The site considered here posed a problem of mixed chemistry: its helices and loops set hydrophobic side chains among polar and charged ones, so a binder had to cover the former without stranding the latter away from water. The target was a carrier domain-containing protein from Pseudomonadota, possibly a single domain of it.

Target sequence: MNETIRDLLAKFGALPVTMDQIADDADLYAAGLSSFASVQLMLGIEDAFDIEFPDNLLNRKSFASIVAIEKTVGMILDSRKVA

The starting binder was an antibody Fv: VH: QVQLQESGAELVRPGASVKLSCKASGYTFTDYDMNWVKQRPGQGLEWIGNIDPGDGDTNYNQKFKDKATLTVDKSSNTAYIQLSSPTSEDSAVYYCTRGFYGLTYWGQGTTLTVSA VL: DIQLTQSPALMSASPGEKVTMTCSASSSRPLNYWYQQKPRSSPKPWIYLTNRLASGVPARFSGSGSGTSYSLTISSMEAEDAATYYCQQRNNGIFTFGGGTKLELK

All structures and binding outcomes below were computed, and none was measured. HC and LC mark the binder's heavy and light chains, each numbered sequentially. Each mutant was built on, and compared with, the best design so far, called the reference.

The first mutation, HC F100L, replaced a CDR-H3 ring that lay against target L58, N59, R60 and F63. Where this change was made, predicted affinity slipped. No reliable bound structure emerged, so it is only an inference that leucine covered this patch less well.

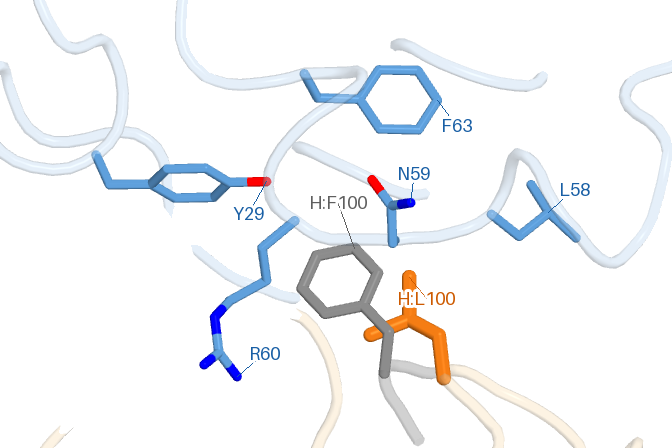
HC F100L is shown with the old side chain gray, the new one orange, and target Y29, L58, N59, R60 and F63 blue. In every panel, a dashed line is a polar contact in that particular model; the text goes by what most predictions agree on, which may be fewer bonds.

HC F100Y added a hydroxyl to the same ring. This appeared to render the binder less potent than the reference in the prediction. Its placement was uncertain, but the hydroxyl may have lacked room or a partner.

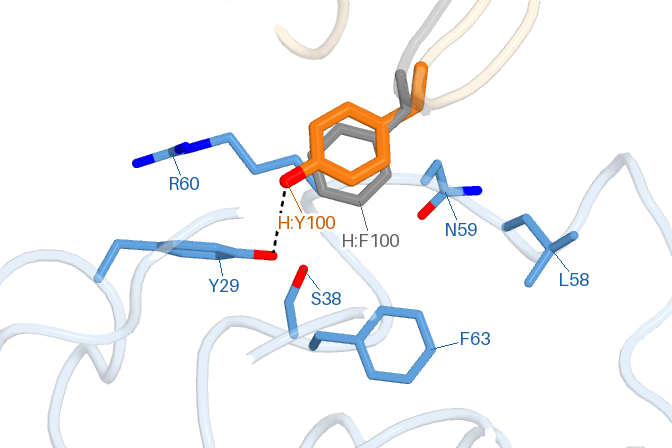
HC F100Y is shown with target S38, L58, N59, R60 and F63.

The next mutant combined HC F100L with HC Y101M. The tyrosine had hydrogen-bonded to the side chain and backbone of target S38 and touched V39 and L58. With both mutations made, binding was expected to be poorer. No dependable contacts were obtained, and since HC F100L had lost ground alone, methionine could not be judged separately.

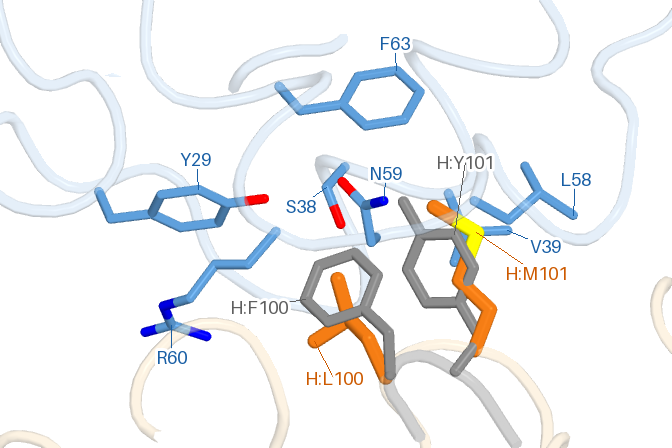
HC F100L and Y101M appear beside target S38, V39, L58 and F63.

LC L49Y, R52T and G93N came together. The leucine had touched target M42 and L58, the arginine had formed salt bridges with E46 and E52, and the glycine had grazed S35. Through these mutations, computed affinity fell. The complex was unresolved; losing the salt bridges was a plausible cause, though added bulk at the other positions could also have mattered.

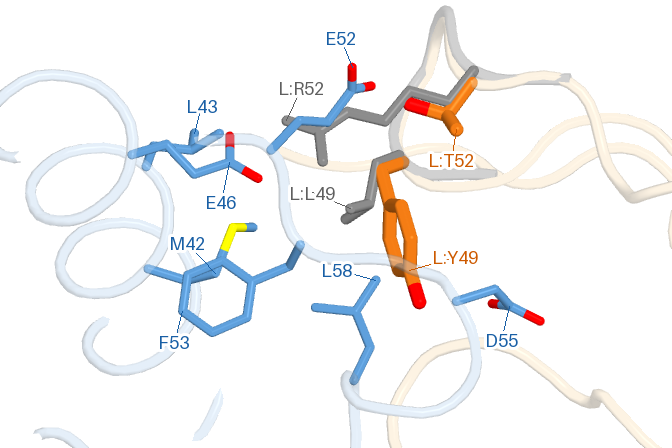
LC L49Y and R52T are overlaid on the earlier pose, near target M42, E46, E52 and L58.

HC Y101A removed the ring that reached target S38, V39 and L58, while LC R29L replaced an arginine resting on target F36. The pair seemed to leave predicted affinity about where it was, and neither was kept. Alanine touched only target V39, and leucine found no lasting partner. Apparently the tyrosine's hydrogen bonds were dispensable in this design, unless the two mutations offset each other.

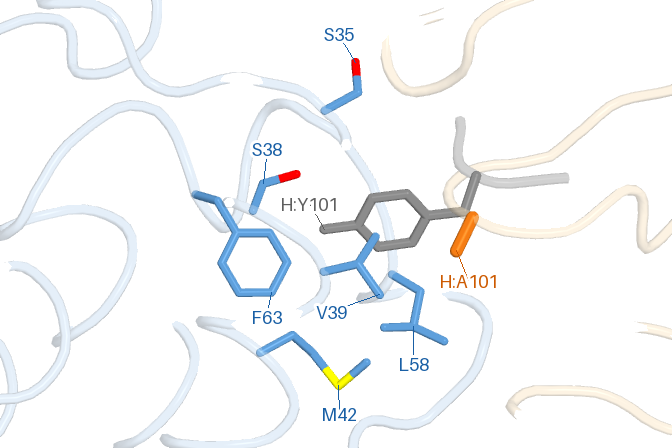
HC Y101A is shown with target S38, V39, M42 and L58.

Mutant HC Y101D put a carboxylate in place of that same tyrosine; modelled binding was diminished. It yielded no trustworthy structure. Given that alanine had been tolerated, the likelier problem was a charge near hydrophobic target V39 and L58, rather than the missing ring.

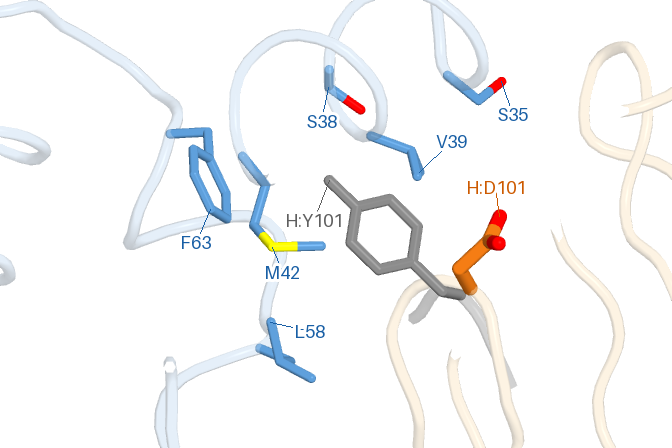
HC Y101D is shown with target S38, V39, L58 and F63.

HC F100H offered a smaller, more polar ring to target L58, N59, R60 and F63. Where histidine stood, predicted affinity dropped. The binding geometry was unclear, but as with tyrosine, aromatic character alone seemed insufficient.

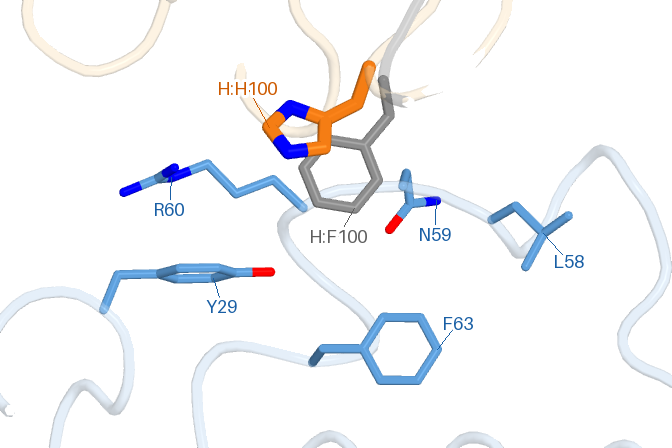
HC F100H appears beside target L58, N59, R60 and F63.

HC Y32G, HC T104V and LC N92S altered a tyrosine lying on target N59 and two residues that only brushed target D55 and S35, respectively. Together they made for a binder predicted to be less potent than the reference. No clear complex formed in the model. Glycine may have cost a contact and loosened CDR-H1, but its effect was not isolated.

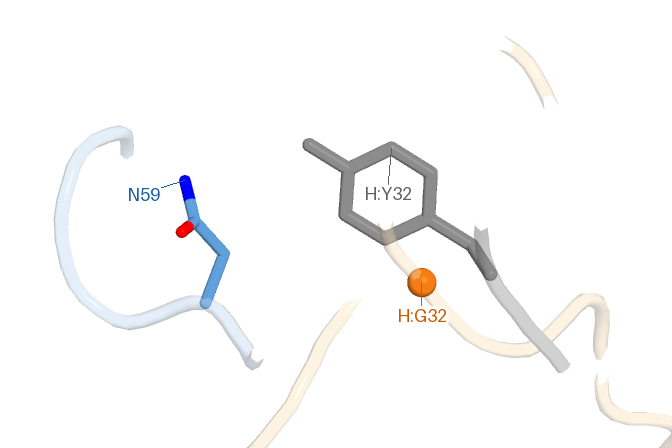
HC Y32G is shown with target N59.

HC Y32S, HC F100K and LC R52A changed the tyrosine at target N59, the ring beside target R60, and the arginine paired with target E46 and E52. With all three made, binding was computed to be poorer, and the starting design remained the reference. Without a credible structure, repulsion between lysine and target R60 was one possible explanation, alongside lost packing and salt bridges.

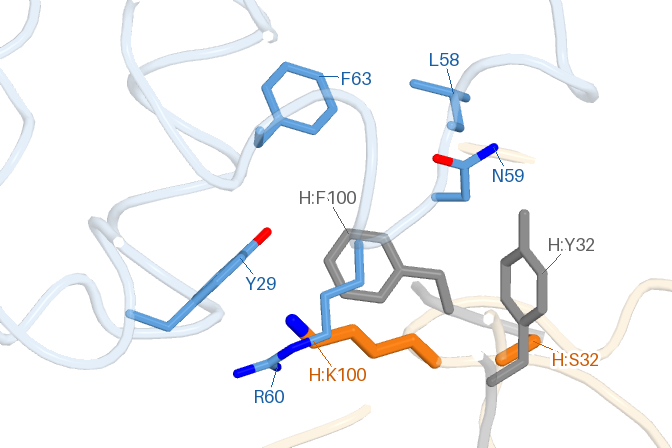
HC F100K and Y32S are overlaid on the earlier pose, near target L58, N59, R60 and F63.

LC Y48F took the hydroxyl from a framework tyrosine touching target D55 and L58. Through this modification, predicted affinity held steady, and the mutation was not carried forward. Phenylalanine made no persistent contact; elsewhere LC P30 met target V39 and LC R29 left target F36. The tyrosine's contacts probably contributed little.

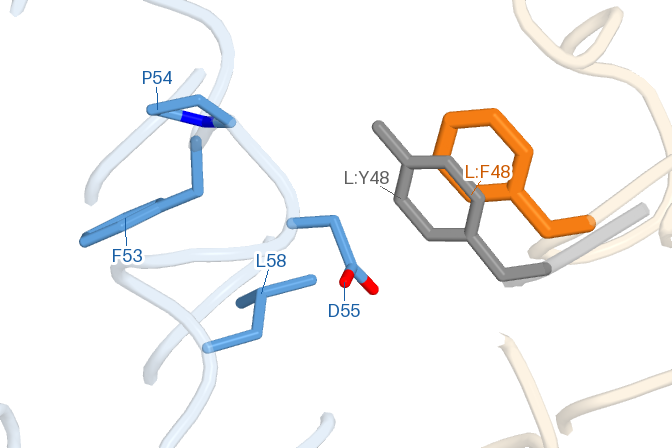
LC Y48F is shown with target F53, P54, D55 and L58.

HC Y32W enlarged the ring on target N59, and HC F100D replaced the ring on target L58, N59, R60 and F63 with a short acid. The pair appeared to leave modelled affinity higher, and this mutant became the reference. Tryptophan spread across target N56, L58 and N59, while aspartate touched N59 and R60 and hydrogen-bonded to the R60 backbone. The backbones of HC T30 and D31 gained hydrogen bonds to target K61 and N59, respectively, although HC Y101 lost its bond to the target S38 backbone and LC R29 left target F36. Broader packing and a well-placed acceptor near a basic stretch may both have helped, but neither mutation was tested alone.

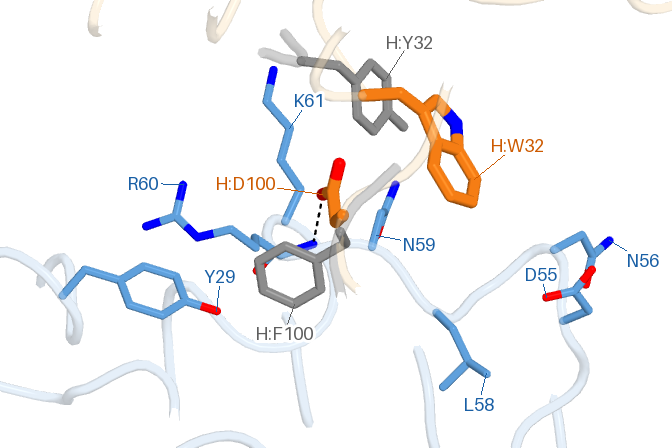
HC Y32W and F100D appear with target N56, L58, N59, R60 and K61.

Mutant HC L103V shortened a CDR-H3 residue that had no stable contact with the target; predicted binding was enhanced, and valine joined the reference. Its backbone hydrogen-bonded to target D55. HC Y101 gained packing against target S35 and S38 and a main-chain hydrogen bond with L58, while LC P30 lost target F36 and LC Y48 lost target D55 and L58. Because the new bonds used the binder's backbone, the β-branched valine probably acted by adjusting the loop's shape.

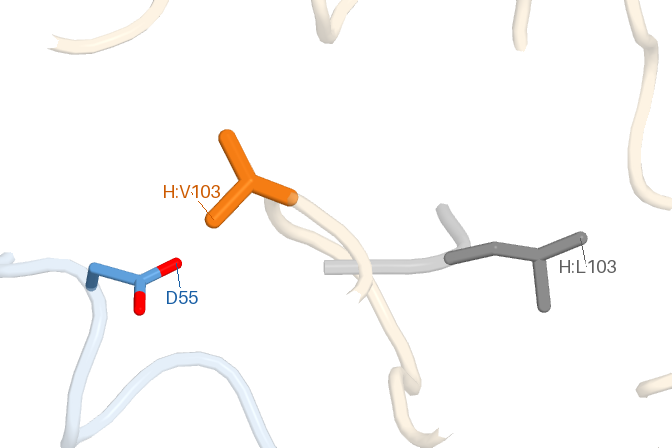
HC L103V is shown near target D55, with the old binder laid onto the new pose.

HC D100Q exchanged the aspartate at target N59 and R60 for a longer, neutral amide. Where glutamine was introduced, computed affinity fell steeply, so aspartate stayed. The mutant could not be placed reliably. This single change suggested that aspartate's charge, its short reach to the target R60 backbone, or both, mattered in this reference.

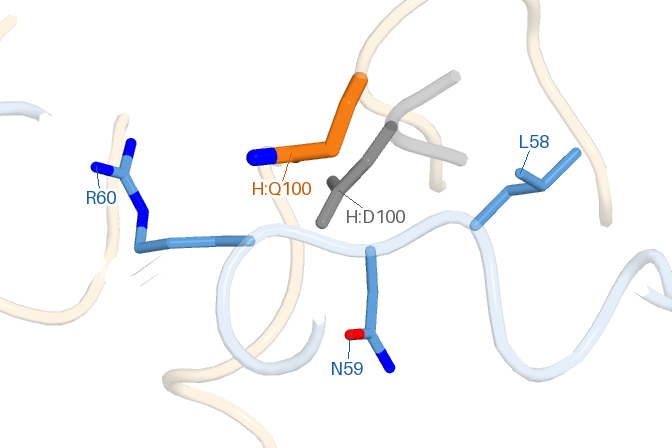
HC D100Q is shown with target L58, N59 and R60.

HC D31R and D52E changed two acids. HC D31 had formed a salt bridge with target K61 and a backbone hydrogen bond to N59, and HC D52 had paired with target R60. The mutations rendered the binder far less potent in the prediction and were set aside. No convincing complex emerged, though an arginine facing a basic patch might have been unfavorable in this particular setting.

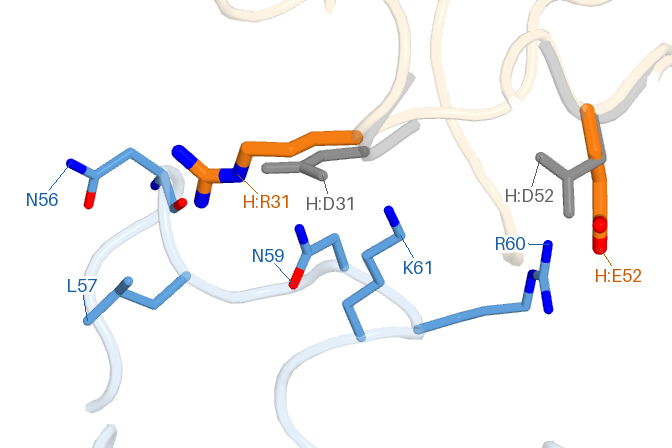
HC D31R and D52E are overlaid on the earlier pose, near target N59, R60 and K61.

HC D31R and D52E were then combined with LC F95W, at a CDR-L3 position that made no regular contact with the target. With these three made, binding was expected to be better, and all entered the reference. HC R31 hydrogen-bonded to target N59 and lay against K61, while HC E52 formed a salt bridge with target K61. The tryptophan was the only difference from the preceding mutant, yet it too lacked a steady target contact, so the contacts did not explain the reversal. It may have altered how the two chains sat together.

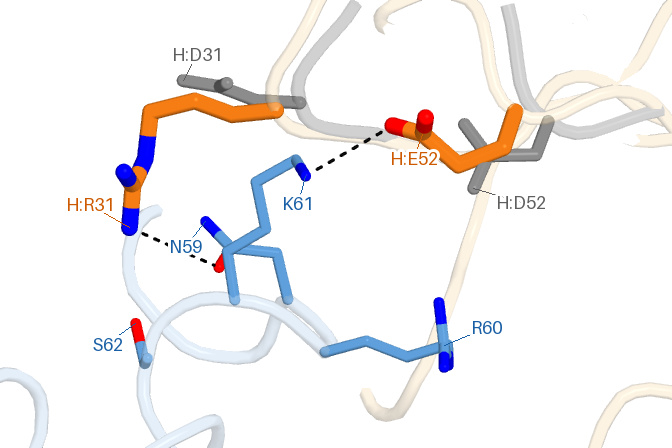
HC D31R and D52E appear with target N59, R60, K61 and S62.

HC G99R, HC G102D and LC R29E placed charged side chains at two glycines and reversed the charge of an arginine on target F36. Both glycines had skimmed target L58, and HC G102 also target D55. Through these mutations, predicted affinity fell sharply, and none was kept. The structure was uncertain, but the new side chains may have crowded the interface or distorted CDR-H3, and a cost from LC R29E could not be excluded.

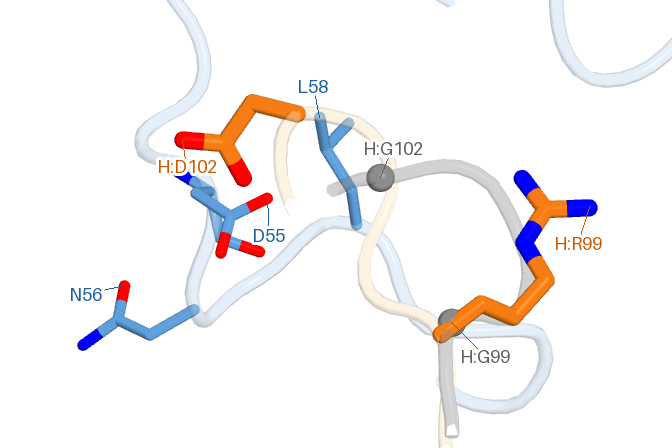
HC G99R and G102D are overlaid on the earlier pose, near target D55, N56 and L58.

The best design overall carried HC D31R, Y32W, D52E, F100D and L103V with LC F95W. It was predicted to bind far better than the start, with moderate confidence in its interface.

Final sequence: VH: QVQLQESGAELVRPGASVKLSCKASGYTFTRWDMNWVKQRPGQGLEWIGNIEPGDGDTNYNQKFKDKATLTVDKSSNTAYIQLSSPTSEDSAVYYCTRGDYGVTYWGQGTTLTVSA VL: DIQLTQSPALMSASPGEKVTMTCSASSSRPLNYWYQQKPRSSPKPWIYLTNRLASGVPARFSGSGSGTSYSLTISSMEAEDAATYYCQQRNNGIWTFGGGTKLELK

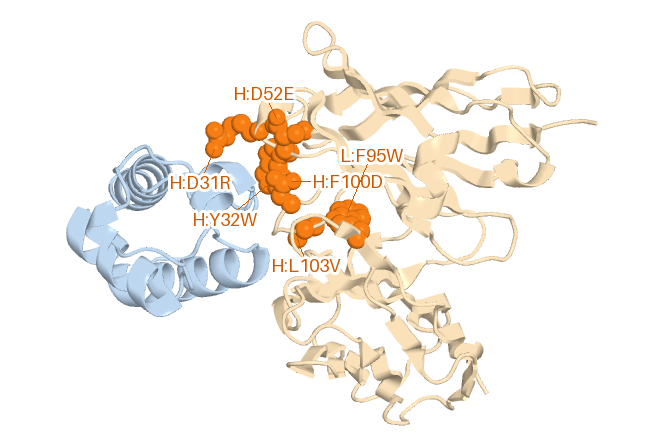
The final complex is shown with the target pale blue, the binder pale orange, and side chains that differ from the start as orange spheres.

The predictions favored a binder that met target N59, R60 and K61 with acids and hydrogen bonds: a short aspartate at HC 100 for the R60 backbone, HC D33 for the R60 charge, and HC E52 for K61. A broad aromatic at HC 32 covered target N56, L58 and N59. The pairing of HC R31 and E52 was favored only alongside LC W95. In CDR-H3, valine at HC 103 allowed a backbone bond to target D55, which HC Y105 also bonded. HC Y101 ended up hydrogen-bonded to target Y29 and S38 and packed against V39, L58 and F63, although alanine had been tolerated there earlier. The light chain supplied LC L31 and L49 against target V39, LC R52 against target E46, and LC N92 for hydrogen bonds to target S35.

The predictions disfavored leucine, tyrosine, histidine or glutamine at HC 100 and an acid at HC 101. Less certainly, since these mutations came in groups, they argued against shrinking HC 32, placing lysine at HC 100, removing the positive charge at LC 52, or replacing the glycines at HC 99 and 102 with charged residues.